The target was a Trm112 family protein from Sutterella.

Target sequence: MTQRIPDFLVCPVCKGKLIAGKSEAAASPEELLCPACALAFPIQDGIPMMLAQDARKLSDEEAAKVKLEAERLSGKAPRPGQF

Starting nanobody, numbered sequentially along its chain: EVQLQESGGGLVQAGGSLRLSCAASGRTSSIYVFGWFRQAPGKEREFVAEILWLIGFTYYADSVKGRFTISRDNAKNTVYLQMNSLKPEDTAVYYCAALTVDNPNRSYWGQGTQVTVSS

Modelled complex:
């Protein structure tokens, strides 16, 4: 899935924005990630499973990655192309 | 620590294609961004493309946009650069690079692979 998440689709726990992603630990090939709650919601057959009970808790390392990826995507330092 | 190894470079005629690979080993689970850079003789190293590992978002330098595609294989910890419609100006040593969450003040770099585009 690309970065085309509808604005109305938010984390059911914190109401924050979600990021589409693919995790190594995912039961499905794509997930919706909440960086603030460190949760991943599965997408099954194109349908987001948006109950708190459906969420997978991100490992500490996954949570750190999604936070940094989200910051980079939003233009905070380090910016795209900076290594 | 992370080690990166590029492969797939070579000599190709203008208009041709090559696919570069970058295999990561070591503490690869901490990688959150992979990128490709290149350096032509007498020039500064320049950004080519990057991919955010979990969310899959990609970014390209303007000079390669539409011709090059970065992609990933998460199971193999490998990143690819598909280079199409190659021009002599694309001649350079291409480097794979990575950023990690566990060592945020350091970037990791491969040794480079030569791409030569003949006119």
């Amino acid at each position: 899935m690309t970065q085309r998440i509808p604005d109305f689709l938010v984390c059911p726990v914190c109401k924050g924005k979600l990021i589409a992603g693919k995790s190594e630990a995912a039961a499905s090939p794509e997930e919706l990630l909440c960086p603030a709650c460190a949760l991943a919601f599965p997408i099954q057959d194109g349908i987001p499973m948006m109950l708190a009970q459906d969420a997978r808790k991100l490992s500490d390392e996954e949570a750190a990655k999604v936070k940094l990826e989200a910051e980079r995507l939003s233009g905070k330092a380090p910016r795209p192309g900076q290594f | 620590e992370v080690q990166l190894q590029e492969s797939g470079g070579g000599l190709v005629q203008a208009g041709g294609s090559l696919r570069l690979s970058c295999a990561a080993s070591g503490r690869t689970s901490s990688i959150y961004v992979f990128g490709w850079f290149r350096q032509a003789p007498g020039k500064e190293r320049e950004f080519v493309a990057e991919i955010l590992w979990l969310i899959g978002f990609t970014y390209y330098a303007d000079s390669v946009k539409g011709r090059f595609t970065i992609s990933r294989d998460n199971a193999k910890n490998t990143v690819y650069l598909q280079m199409n419609s190659l021009k002599p100006e694309d001649t350079a040593v291409y480097y794979c690079a990575a950023l990690t969450v566990d060592n945020p003040n350091r970037s990791y770099w491969g040794q480079g692979t030569q791409v030569t585009v003949s006119s």

All structures and binding effects described here were computed, not measured at the bench.

## Mutant 1: V33Y and G35Q

Both changes fell in the binder's CDR1, where Val33 rested against target Arg72 and Phe83, and Gly35 grazed Phe83. The pair was predicted to weaken binding severely and was dropped. The mutant could not be placed reliably on the target. Larger side chains may have crowded Phe83, though neither change can be blamed alone.

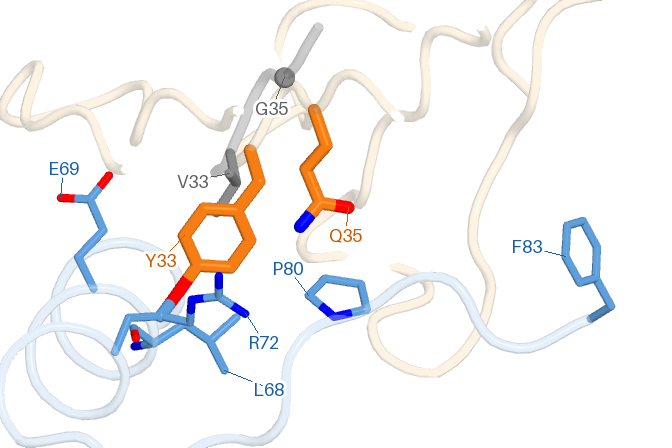
V33Y and G35Q, with old side chains in gray, new ones in orange, and target residues including Arg72 and Phe83 in blue. Here and below, any dashes link polar atoms that lie close in one sampled model; a bond that most other predictions lack is treated as absent in the text.

## Mutant 2: F57H and S107R

Phe57 in CDR2 touched target Gln3 and Leu73, while Ser107 in CDR3 met target Phe83. Predicted binding hardly moved, so the starting sequence remained the working design. His57 held only Leu73 and Arg107 still reached Phe83, suggesting that the Gln3 contact was dispensable.

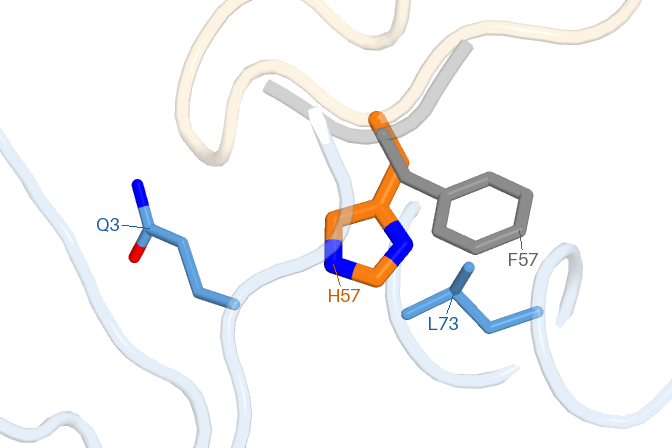
F57H with target Gln3 and Leu73.

## Mutant 3: V33F and S107T

Binder Val33 and Ser107 both bordered target Phe83, with Val33 also against Arg72. The modelled interface deteriorated, and neither change was kept. Both new residues, along with framework Phe37, contacted target Pro80 instead of Phe83, and binder Glu50 switched its salt bridge from target Arg72 to Arg79. The added bulk probably displaced the target's C-terminal tail.

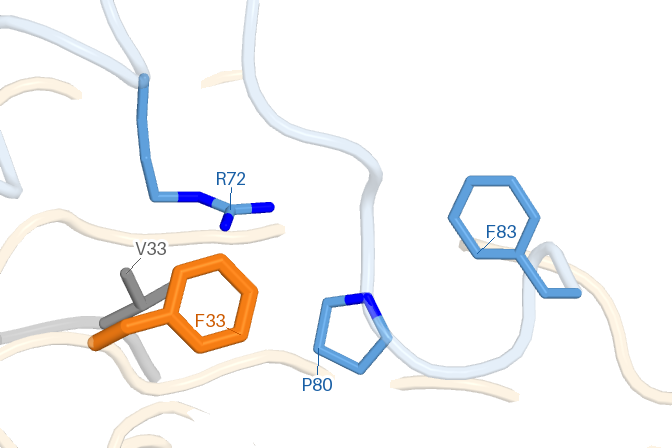
V33F with target Arg72, Pro80 and Phe83.

## Mutant 4: L54V

Leu54 in CDR2 lay against Lys65 and Val66 on a target helix, its backbone hydrogen bonded to Glu69. Valine was predicted to strengthen binding and entered the working design. It kept those contacts and also nestled against Glu69, while binder Ile55 gained a backbone hydrogen bond with target Lys22. The shorter side chain may have let the loop settle closer.

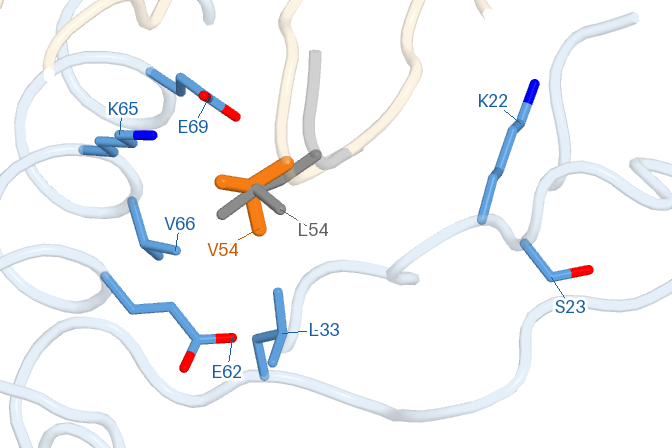
L54V with target residues including Lys22, Lys65, Val66 and Glu69.

## Mutant 5: S30F

Ser30 in CDR1 only brushed target Glu61 and Lys65. With phenylalanine there, binding was about as likely, by the model, and the change was left out. Phe30 merely skimmed Lys65, so the ring apparently found little surface to bury against.

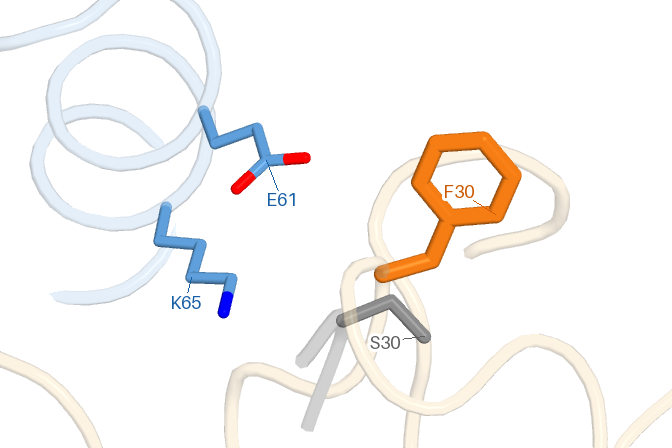
S30F with target Glu61 and Lys65.

## Mutant 6: I31E and G56N

The backbone of Ile31 in CDR1 hydrogen bonded to target Lys65, and Gly56 in CDR2 lightly touched target Lys22. This mutant was far less likely to bind, by the model, and was discarded. No dependable complex emerged to explain why. A new negative charge near target Glu61 and Glu62 could have hurt, as could losing glycine's backbone freedom.

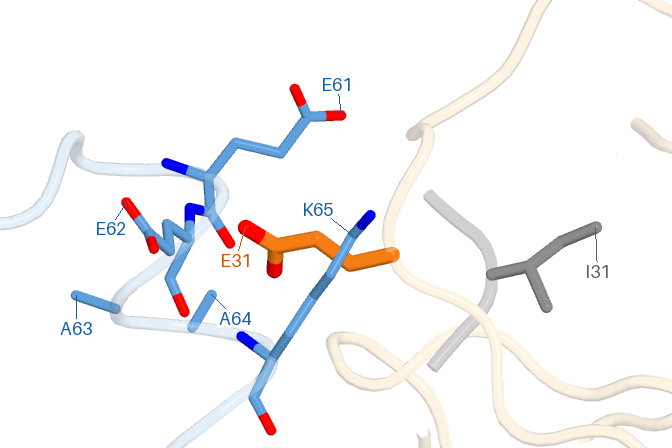
I31E laid onto the earlier design's pose, with target residues including Glu61, Glu62 and Lys65.

## Mutant 7: L52F

In the working design, Leu52 of CDR2 touched target Glu69 and Leu73. The change was predicted to boost binding and was carried forward. Phe52 retained both contacts and added target Arg72, which binder Val33 let go. A broad ring likely covered this helix face better, since the hydrocarbon stems of glutamate and arginine also offer surface for packing.

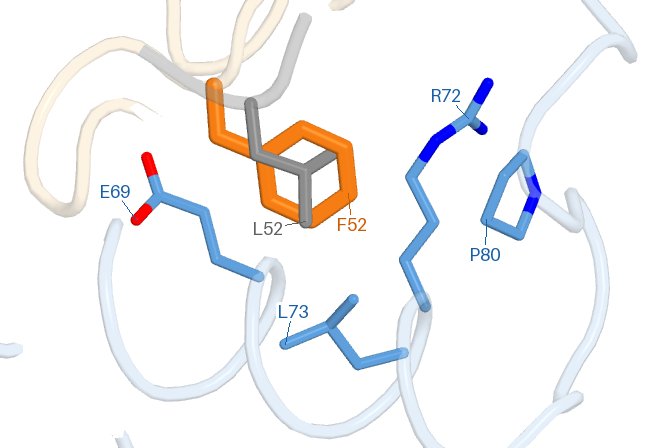
L52F with target Glu69, Arg72, Leu73 and Pro80.

## Mutant 8: I55T and F57V

Ile55 in CDR2 leaned on target Ile19 and Glu69, with backbone hydrogen bonds to Lys22 and Glu69. Nearby, binder Phe57 touched target Leu73. The modelled interface improved, and both changes joined the working design.

Thr55 preserved the Ile19 contact and the backbone bonds while adding a side-chain hydrogen bond to Glu69. Val57 made only glancing contacts, and binder Tyr59 picked up target Met1. Threonine's methyl and hydroxyl plausibly suited a spot between a greasy residue and an acid, but the credit belongs to the pair.

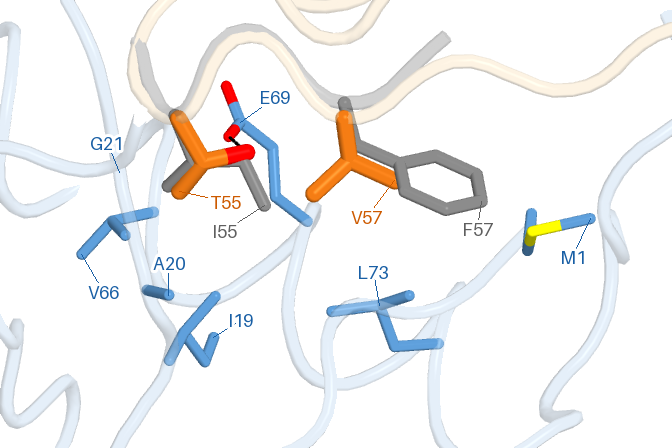
I55T and F57V with target residues including Met1, Ile19, Glu69 and Leu73.

## Mutant 9: G35V

Binder Gly35 sat just within reach of target Phe83. With valine in its place, the nanobody was predicted to bind much more weakly, so glycine stayed. Val35 did contact Phe83, but binder Val33, Phe47 and Glu50 lost their hold on target Phe83, Gly81 and Pro80, respectively. The room left by glycine seems necessary for seating the tail.

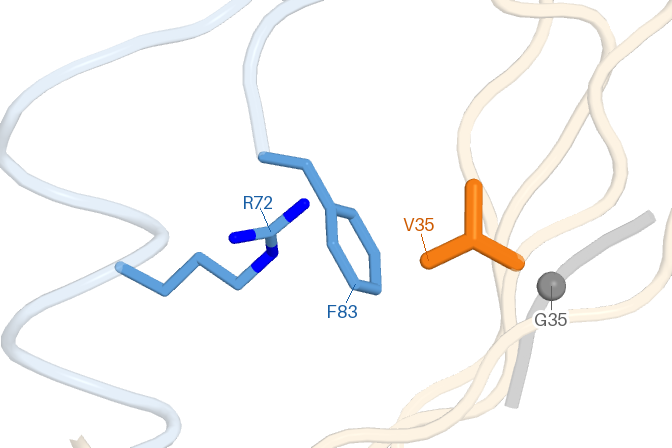
G35V with target Arg72 and Phe83.

## Mutant 10: S30T and W53I

Binder Ser30 grazed target Lys65, and Trp53 in CDR2 engaged target Glu69 through a backbone hydrogen bond. The changes made little difference to predicted binding and were not adopted. Both interactions survived, which suggests that position 53 contributed mainly through its backbone.

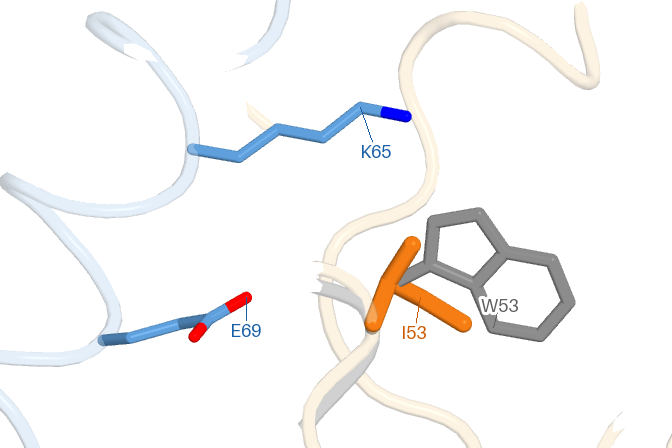
W53I with target Lys65 and Glu69.

## Mutant 11: S30T and F52L

Binder Ser30 lay at the edge of target Lys65, while binder Phe52 spanned target Glu69, Arg72 and Leu73. Together the changes were predicted to diminish binding, and the working design stood. Thr30 behaved like serine, but Leu52 fell short of Arg72. Binder Val33 regained that contact, apparently without making up the loss.

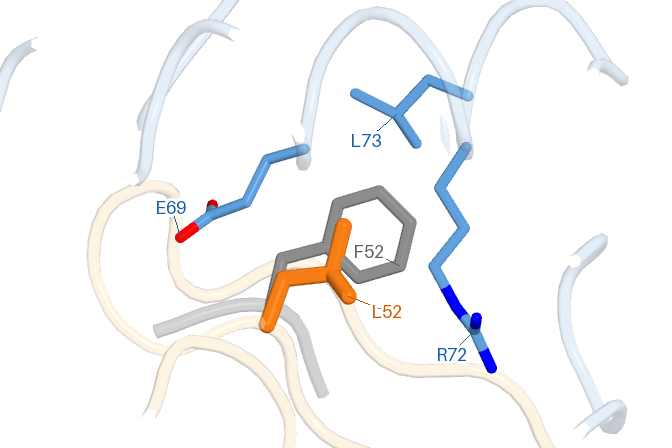
F52L with target Glu69, Arg72 and Leu73.

## Mutant 12: S30T and T58E

Thr58 in CDR2 shared a backbone hydrogen bond with target Met1, and binder Ser30 brushed target Lys65. The modelled interface was about as good as before, and neither change was retained. Glu58 gave up the Met1 bond and formed a salt bridge with target Lys22, perhaps an even trade.

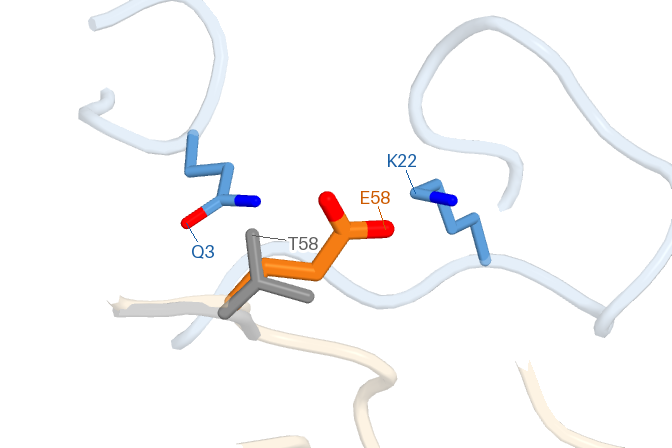
T58E with target Gln3 and Lys22.

## Mutant 13: F52L

Here the only change was to binder Phe52, whose ring covered target Glu69, Arg72 and Leu73. Leucine made the nanobody less likely to bind, by the model, so phenylalanine remained. Position 52 again lost Arg72, and binder Thr55 lost its backbone bond with target Lys22. The ring may therefore both cover the helix and help position CDR2.

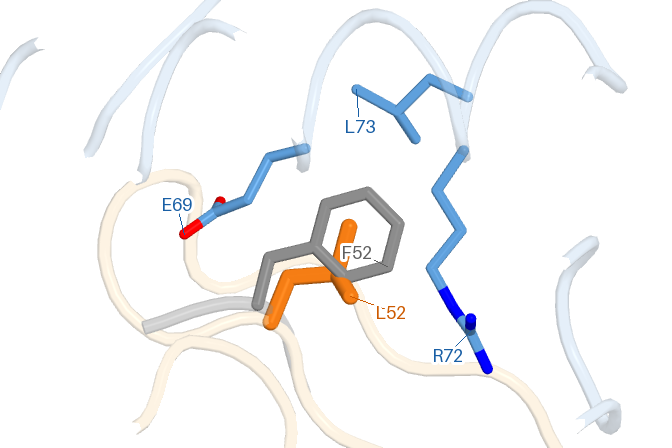
F52L beside target Glu69, Arg72 and Leu73.

## Mutant 14: T55N

Binder Thr55 touched target Ile19 and hydrogen bonded with Lys22 and Glu69. Asparagine was predicted to weaken binding greatly and was rejected. It still met Ile19 and bonded to Glu69 through its side chain, but its backbone bonds vanished, as did the one from binder Trp53 to Glu69. Target Lys22 paired with binder Val54 instead. Isoleucine and threonine both branch at the beta carbon, which may have held the loop in shape.

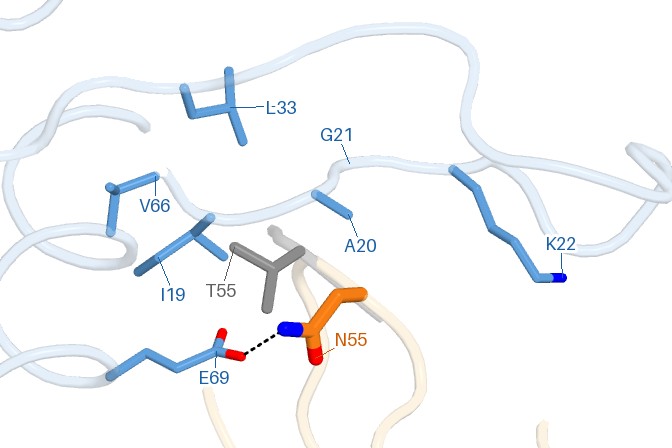
T55N with target residues including Ile19, Lys22 and Glu69.

## Mutant 15: S30T

Binder Ser30, in faint contact with target Lys65, was changed on its own. Predicted binding was essentially unchanged, and serine was kept. Thr30 touched Lys65 just as lightly, as would be expected at the rim of an interface.

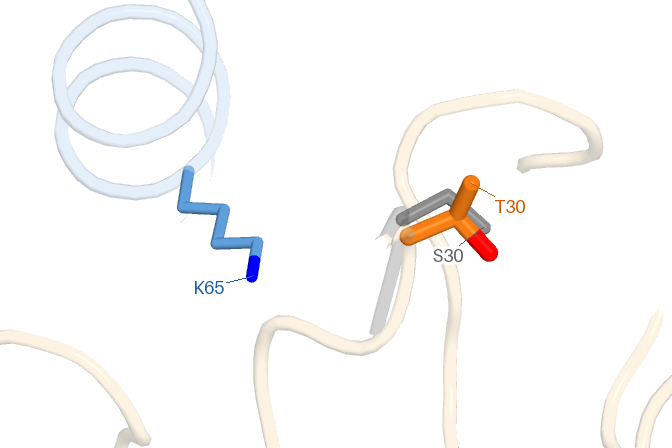
S30T with target Lys65.

## Mutant 16: A97I

Ala97 in CDR3 sat against target Phe83. The mutant was predicted to bind more weakly and was set aside. Ile97 still touched Phe83, but framework Trp109 no longer did, so the larger side chain probably nudged the target's ring away from that wall of its pocket.

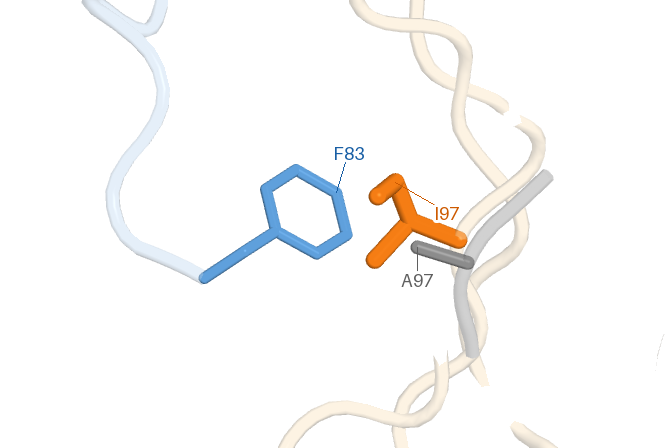
A97I with target Phe83.

## Mutant 17: S29D and G35S

In CDR1, Ser29 made a backbone hydrogen bond to target Lys65, and Gly35 lay beside target Phe83. The modelled interface deteriorated sharply, leaving the working design in place. Asp29 kept the bond but brought negative charge close to target Glu61. Ser35 grazed target Pro80, while binder Val33 and Phe37 lost Phe83. Repulsion, a dislodged tail or both could have been responsible.

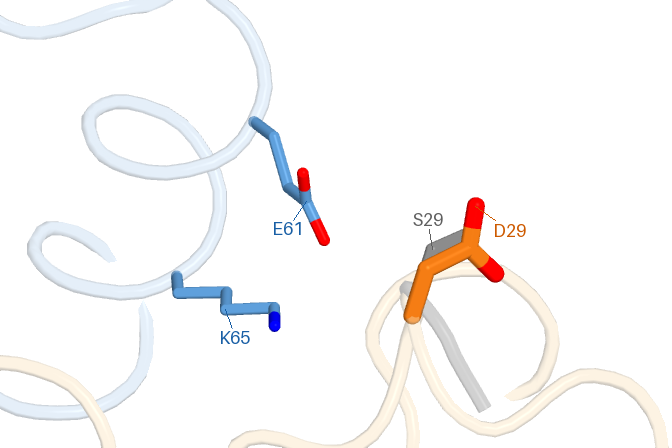
S29D with target Glu61 and Lys65.

## What the predictions favor

The best design overall was mutant 8, carrying L52F, L54V, I55T and F57V. It was predicted to bind far more tightly than the starting nanobody, although confidence in its modelled interface was only moderate.

Final sequence: EVQLQESGGGLVQAGGSLRLSCAASGRTSSIYVFGWFRQAPGKEREFVAEIFWVTGVTYYADSVKGRFTISRDNAKNTVYLQMNSLKPEDTAVYYCAALTVDNPNRSYWGQGTQVTVSS

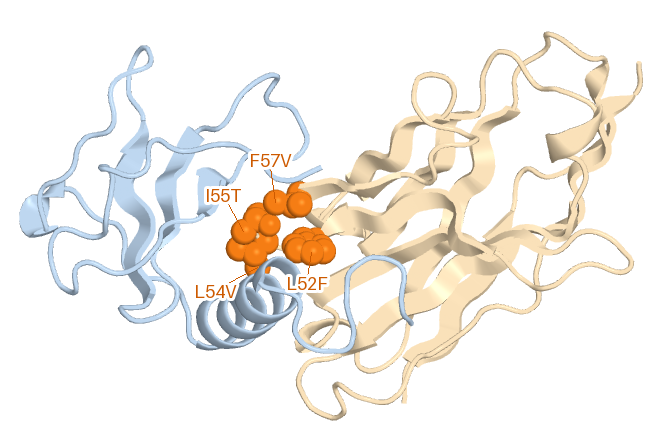
The final complex, with the target in pale blue, the binder in pale orange, and side chains that differ from the start as orange spheres.

The predictions favored an open, largely hydrophobic pocket for target Phe83, lined by binder Val33, Phe37, Ala97, Leu99, Ser107 and Trp109. Beside it, binder Glu50 supplied an acid to pair with target Arg72. Small residues looked safest at 33, 35 and 97: every mutant that enlarged one fared worse, though only G35V and A97I were tested alone.

All the predicted gains came in CDR2. The preferred combination was an aromatic ring at 52, a compact valine at 54, and a beta-branched threonine at 55 together with valine at 57, preserving the backbone bonds to target Lys22 and Glu69. Binder Tyr32 and Val101 added packing against target Lys65 and Leu68 but were never varied, while position 30 tolerated both replacements tried.

The changes to avoid, by the model, were those that crowded the Phe83 pocket or disturbed CDR2's backbone bonds. Acidic residues in CDR1 near target Glu61 were also suspect, though that evidence came only from paired changes.